# Mutating a minibinder against a Bacillaceae kinase

The target is a kinase from Bacillaceae, or possibly one domain of it: MTIDNLVIASYKTGQYIGKAGEERNQMVLFEVLAVKKHPWQGDLHNPKQAEVPFFQERRALSFKEKTWVPVHTVKNFDGELLPYKESLKQALDQYIKKLEEDDSPWAKRSLECLYSLEKDYKFD

The starting minibinder: GNEFLRELEREYLYALNEVFREYGREVSEEELEFFLRLFYLFVEDFDEDDTIEDIMDMFIAIFYEILN

Folding the sequences together gives this model.
Amino acid sequence: MTIDNLVIASYKTGQYIGKAGEERNQMVLFEVLAVKKHPWQGDLHNPKQAEVPFFQERRALSFKEKTWVPVHTVKNFDGELLPYKESLKQALDQYIKKLEEDDSPWAKRSLECLYSLEKDYKFD
Amino acid sequence: GNEFLRELEREYLYALNEVFREYGREVSEEELEFFLRLFYLFVEDFDEDDTIEDIMDMFIAIFYEILN
């Protein structure tokens, strides 16, 4: 994987397109340029459960945010790179649409988080 | 069942064991039950365009998050 190539990386429950930088000890410094899949909401230790002590609202990583990711979760990306805000809007809308078709309490609580995040992202 | 789902589950379990080995451990029976439940709860949420590799990359990232 070269420093100049676009990569797709999975981080926690989200997926992103960006650049791989420095590698250390099976980790690579990843810089976010676009969002492919918006993170899941809630508690990973209690998957798809609404009644949990802390139902976590999970933001997508920001434009040019850098984080260390395992090299195992990174691969070359050959697709089209959308502008960051466009990609975030698309990923969020796709996830909201999917959850709106789900009647579960988990989906309903997740939607409340996503609607709140939608306001915070300020797409206008 | 579904041959795609069987292949995906096999890849999932293999990857799970590999990540646990990096932590110097084996997956306990209770942990295996949890991770299999996670698999079946979320496998339906992936898009038609996702390859097995795409799906596995996301699950591997989740393994590191849960074990960290």
């Amino acid at each position: 994987m070269t420093i100049d190539n676009l990569v797709i990386a999975s981080y926690k429950t989200g997926q992103y397109i960006g650049k791989a930088g420095e590698e250390r000890n099976q980790m690579v410094l990843f810089e976010v340029l676009a969002v492919k899949k918006h993170p899941w909401q809630g508690d990973l230790h209690n998957p798809k459960q609404a009644e949990v002590p802390f139902f976590q609202e999970r933001r997508a990583l920001s434009f040019k945010e850098k984080t260390w990711v395992p090299v195992h979760t990174v691969k070359n990306f050959d697709g089209e790179l959308l502008p960051y805000k466009e990609s975030l809007k698309q990923a969020l809308d796709q996830y909201i649409k999917k959850l709106e078709e789900d009647d579960s309490p988990w989906a309903k609580r997740s939607l409340e988080c996503l609607y709140s995040l939608e306001k915070d992202y300020k797409f206008d | 069942g579904n041959e795609f789902l069987r292949e995906l589950e096999r890849e999932y379990l293999y990857a799970l064991n590999e990540v646990f080995r990096e932590y110097g451990r084996e997956v306990s029976e209770e942990e295996l039950e949890f991770f299999l439940r996670l698999f079946y709860l979320f496998v339906e949420d992936f898009d038609e365009d996702d390859t097995i590799e795409d799906i596995m990359d996301m699950f591997i990232a989740i393994f590191y998050e849960i074990l960290n």

All structures and changes in binding described here come from computational prediction, not from measurement.

## F59Y

With F59Y, predicted affinity rises over the starting design, and this mutant becomes the baseline. Phe59, in the binder's third helix, only grazes target Trp40, and the tyrosine has no lasting target contact. Elsewhere, binder Phe46 settles against Trp40 while binder Met58 leaves target Gln15. The benefit may therefore be indirect, arising from how neighbouring side chains sit.

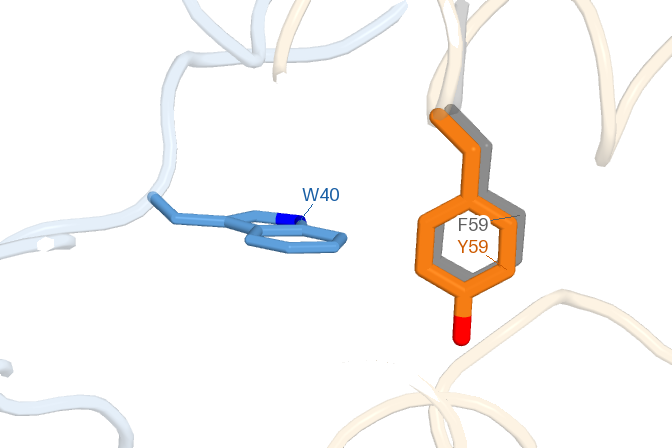
F59Y near target Trp40, with the old side chain in gray, the new one in orange and the target in blue. Only one of the repeated predictions is pictured each time, with dashes for its possible hydrogen bonds; the description keeps to bonds found in a majority of the models.

## D45Y/Y64V

The D45Y/Y64V mutant comes out far behind the baseline in the prediction. Asp45, in the binder's second helix, forms a salt bridge with target Lys48 and a backbone hydrogen bond to target Lys98, while Tyr64, in the third, rests on target Pro70. The mutant cannot be placed reliably on the target. Losing the charge, the ring or both could be responsible.

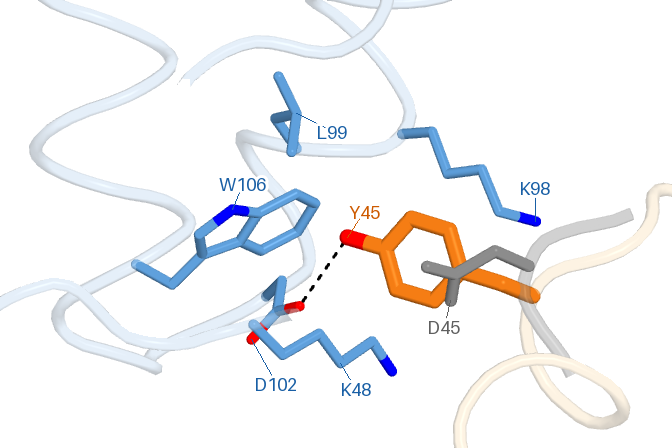
D45Y among target Lys48, Lys98, Leu99, Asp102 and Trp106.

## L41A

Predicted affinity falls with L41A. Leu41, in the binder's second helix, lies against target Pro47 and Lys48 and makes a backbone hydrogen bond to the latter. Alanine keeps these contacts, but its methyl group probably fills the space less well.

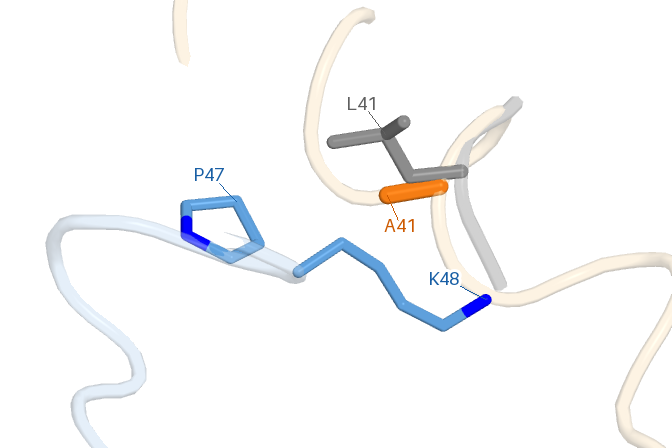
L41A beside target Pro47 and Lys48.

## F34V/L41V

F34V/L41V is expected to be a far weaker binder. In the baseline, Phe34 of the binder's second helix covers target His45 and Pro47, next to the patch held by binder Leu41. Both mutations withdraw nonpolar surface from around that proline, which may explain why no convincing complex emerges.

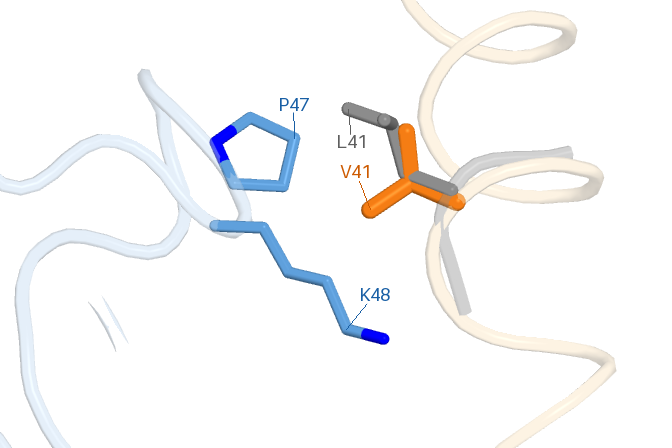
The L41V mutation of the pair, with target Pro47 and Lys48.

## F42G

F42G sends predicted affinity down sharply. Phe42, in the binder's second helix, nestles among target Trp40, Pro47, Lys48 and Trp106. Glycine offers this cluster no side chain and also tends to destabilize helices. Either effect could account for the mutant's lack of a well-defined binding mode.

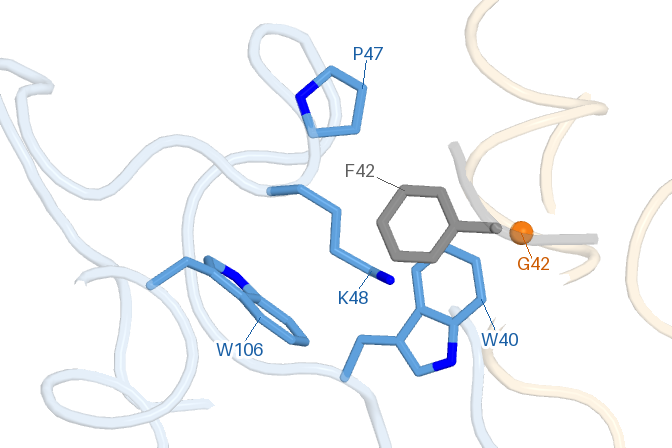
F42G amid target Trp40, Pro47, Lys48 and Trp106.

## F42M/A61E

The prediction puts F42M/A61E far behind. Of the phenylalanine's partners, binder Met42 retains only target Trp40, suggesting that a flexible chain is a poor substitute for a flat ring. In the binder's third helix, Glu61 keeps alanine's contacts with target Ser10 and Tyr11 and adds a hydrogen bond to the backbone of target Lys12. Binder Glu65, however, loses its salt bridge to target Arg58. Either mutation may contribute to the drop.

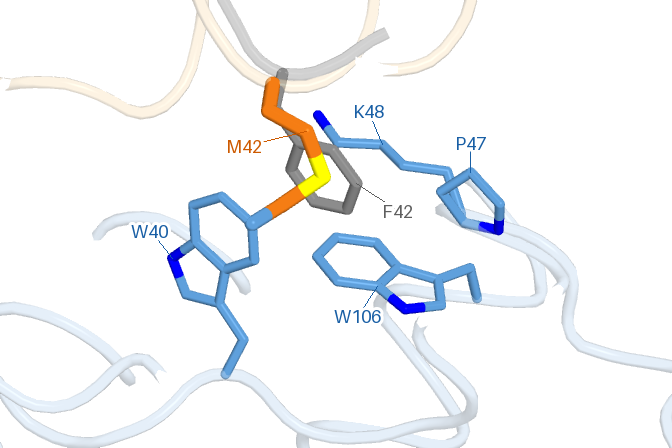
The F42M mutation, with target Trp40, Pro47, Lys48 and Trp106.

## L38H/A61E

For L38H/A61E, predicted affinity falls steeply. His38, in the binder's second helix, touches target Pro47 as leucine does, but is more polar. Binder Glu61 again bonds to the backbone of target Lys12, and binder Glu65 switches its salt bridge from target Arg58 to Lys12. Both mutants containing A61E thus lose the Arg58 bridge, which casts suspicion on that mutation without isolating it.

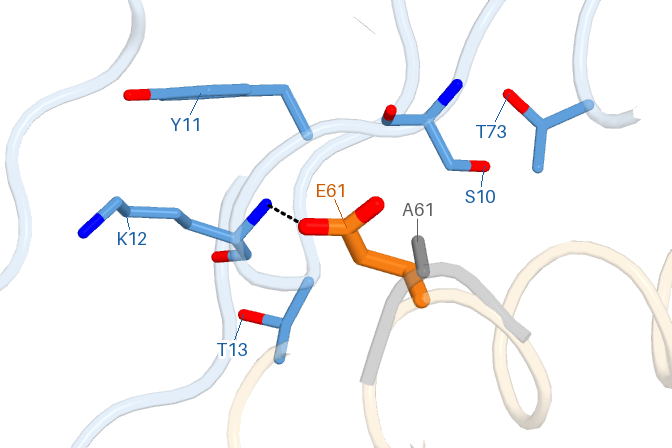
The A61E mutation, with target Ser10, Tyr11, Lys12, Thr13 and Thr73.

## F42L/E65A

A much weaker binder is expected from F42L/E65A. Binder Leu42, like methionine, reaches only target Trp40. In the binder's third helix, Ala65 still touches target Lys12 but gives up glutamate's packing against target Leu44 and its bridge to Arg58. Binder Asp45 gains contact with Trp40, while binder Phe46 and Ile62 lose it. Poorer packing and a missing charge pair are both plausible causes.

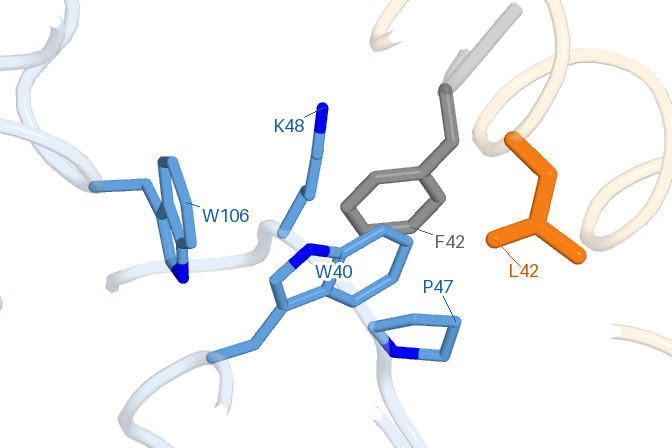
The F42L mutation, with target Trp40, Pro47, Lys48 and Trp106.

## L41I

L41I comes out behind in the prediction. Isoleucine preserves the contacts with target Pro47 and Lys48, but neighbouring binder Phe42 parts from target Trp106. Since leucine and isoleucine are isomers, shape seems to matter here: branching next to the backbone may disturb the local fit.

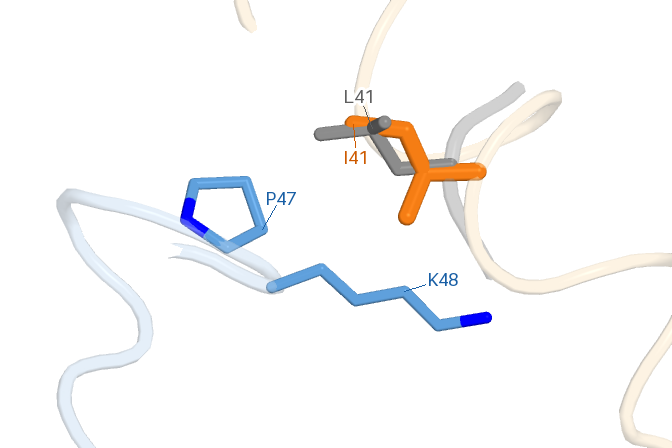
L41I against target Pro47 and Lys48.

## L41V

On its own, L41V lowers predicted affinity. Valine also keeps the contacts with target Pro47 and Lys48, though its shorter, β-branched side chain may fit less snugly. The decline is milder than for F34V/L41V, implying that removing binder Phe34 carries a cost in that pair.

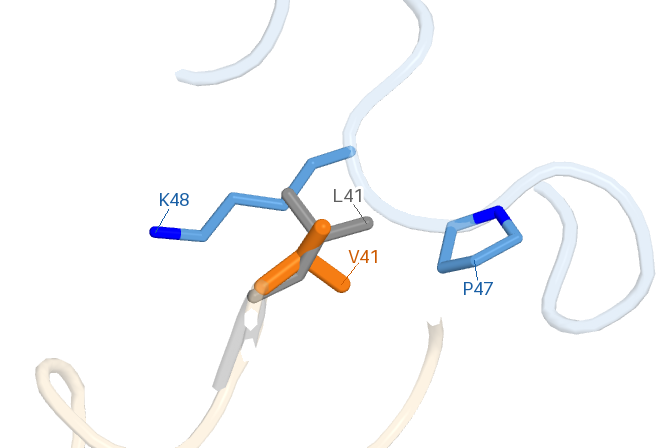
L41V next to target Pro47 and Lys48.

## D45M/F46A

Predicted affinity drops far below the baseline with D45M/F46A. Methionine cannot reproduce the salt bridge from binder Asp45 to target Lys48, and alanine removes the ring that Phe46, in the adjoining binder loop, lays against target Trp40. No dependable bound arrangement is found, and the two effects cannot be separated.

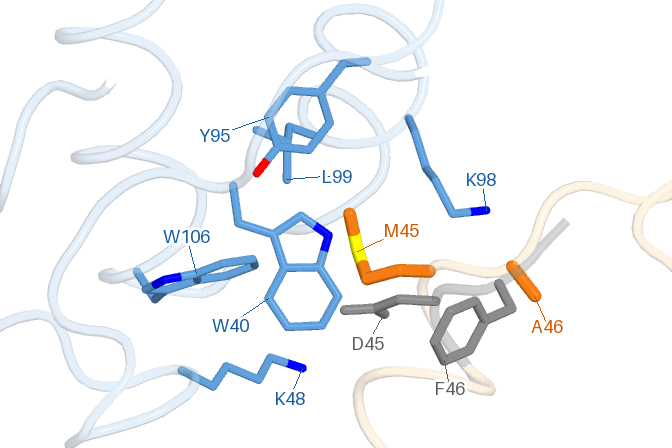
D45M/F46A with target Trp40, Lys48, Tyr95, Lys98, Leu99 and Trp106.

## F42Y

F42Y is expected to give a stronger binder, and it joins F59Y in the baseline. Binder Tyr42 holds on to target Trp40, Pro47 and Lys48, though not Trp106. Binder Tyr64 gains contact with target His72, while binder Leu38 and Asp57 lose their packing against target Pro47 and Thr73, respectively. The retained ring probably preserves a fit that methionine and leucine cannot, but the contacts do not show why the hydroxyl helps.

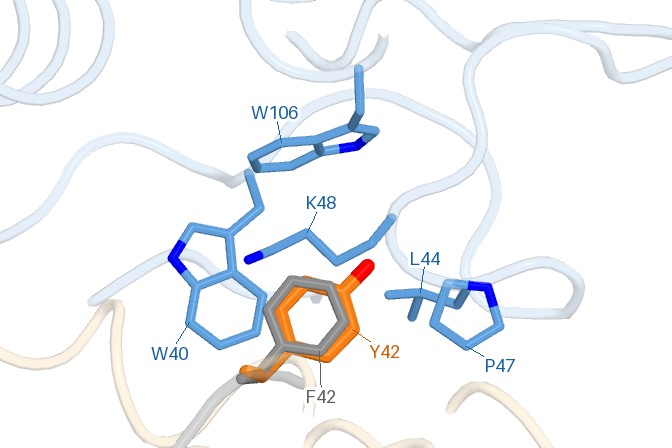
F42Y surrounded by target Trp40, Leu44, Pro47, Lys48 and Trp106.

## M58V

Against the new baseline, M58V falls behind in the prediction. Met58, in the binder's third helix, stretches across target Thr13, Gly14 and Trp40. Valine keeps Trp40 but trades the others for target Gln15, and a new hydrogen bond from binder Tyr42 to the backbone of target Lys48 evidently does not compensate. Methionine's reach appears useful here.

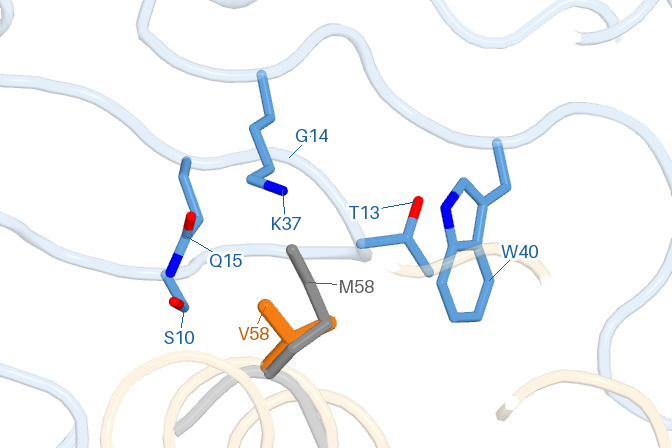
M58V near target Ser10, Thr13, Gly14, Gln15, Lys37 and Trp40.

## L41F

L41F brings a large fall in predicted affinity. Phenylalanine keeps leucine's contacts with target Pro47 and Lys48. Farther away, binder Tyr64 leaves target His72 and binder Asp57 regains target Thr73. These shifts hardly explain so large a loss, but with smaller, β-branched and now bulkier replacements all trailing, the site seems to prefer leucine's particular shape.

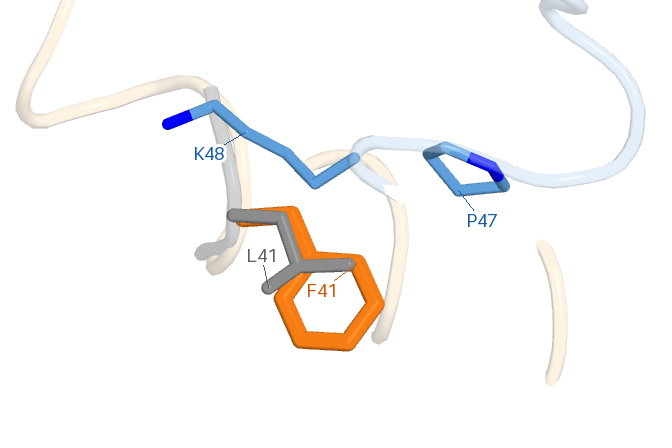
L41F alongside target Pro47 and Lys48.

## Y42F/D54E

The Y42F/D54E mutant is expected to bind more weakly. Restoring binder Phe42 recovers the contact with target Trp106 but undoes an earlier gain. In the binder's third helix, Asp54 forms a salt bridge with target Lys75, whereas the longer Glu54 merely brushes target Gln15. Binder Met58 also shifts from target Thr13, Gly14 and Trp40 to Lys37. Conserving a charge need not conserve its salt bridge, although D54E's share of the decline is unknown.

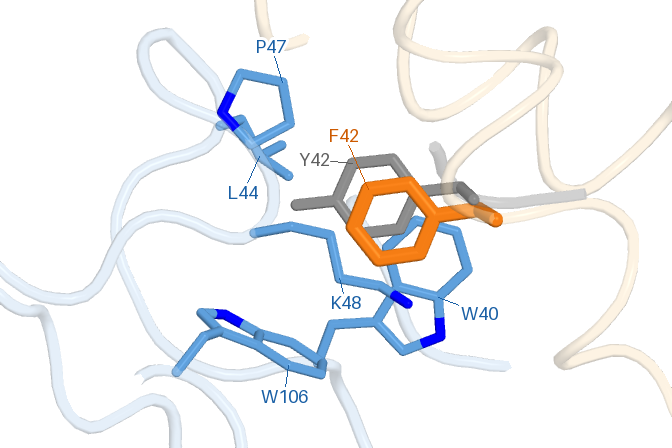
The Y42F mutation, with target Trp40, Leu44, Pro47, Lys48 and Trp106.

## E44P/D45E

E44P/D45E comes out ahead in the prediction, and both mutations enter the baseline. At the end of the binder's second helix, Glu44 scarcely reaches target Lys98, whereas Pro44 takes over the backbone hydrogen bond to it from position 45. Binder Glu45 keeps the salt bridge with target Lys48 and adds packing against that lysine and target Trp40 and Trp106, plausibly through its extra methylene. These gains apparently outweigh its closeness to the like-charged target Asp102 and the loss of binder Asp47's bridge to Lys98. Neither mutation can be credited alone.

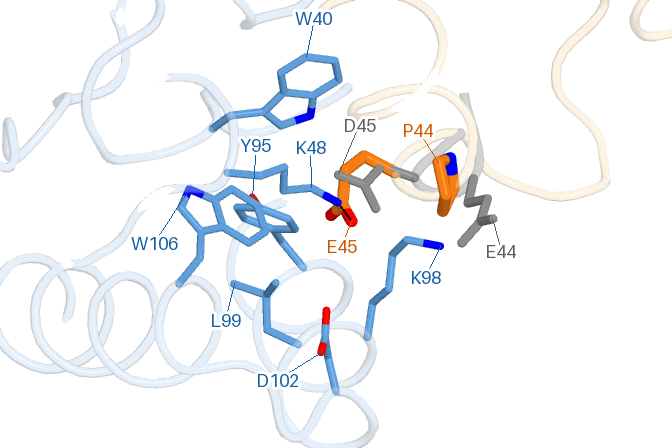
E44P/D45E with target Trp40, Lys48, Tyr95, Lys98, Leu99, Asp102 and Trp106.

## F42Y/E44P/D45E/F59Y

The best design overall combines F42Y/E44P/D45E/F59Y. Its predicted affinity is far above that of the start, and its interface is modelled with confidence.

Its sequence: GNEFLRELEREYLYALNEVFREYGREVSEEELEFFLRLFYLYVPEFDEDDTIEDIMDMYIAIFYEILN

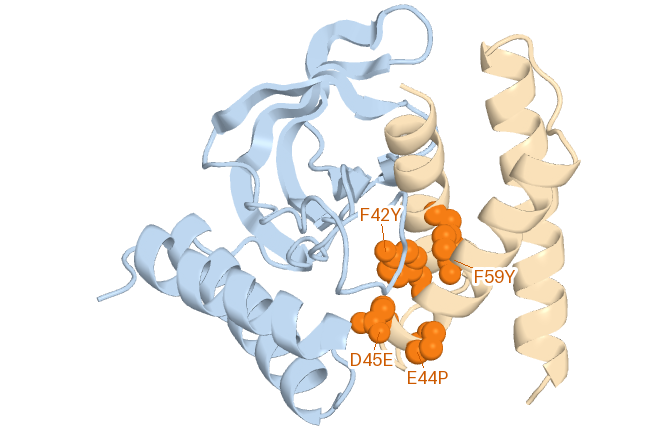
The final complex, with the target in pale blue, the binder in pale orange and the side chains that differ from the start as orange spheres.

## What the target wants from a binder

The predictions favor close packing around target Trp40, Pro47 and Lys48. On the binder, that means an aromatic ring at position 42, preferably tyrosine, and leucine at 41, probably supported by Phe34 and Phe46. Methionine is preferred to valine at 58, and tyrosine to phenylalanine at 59, despite its lack of steady target contact.

Around this core, the favored design meets basic target residues with acidic ones. Binder Glu45, introduced together with Pro44, pairs with target Lys48; binder Asp47 and Asp50 with target Lys37; binder Asp54 and Asp57 with target Lys75; and binder Glu65 with target Arg58. None of these salt bridges is tested in isolation.

The predictions disfavor removing the ring at binder position 42 or reshaping Leu41. On the weaker evidence of double mutants, they also discourage neutralizing binder positions 45 or 65 and placing glutamate at 61.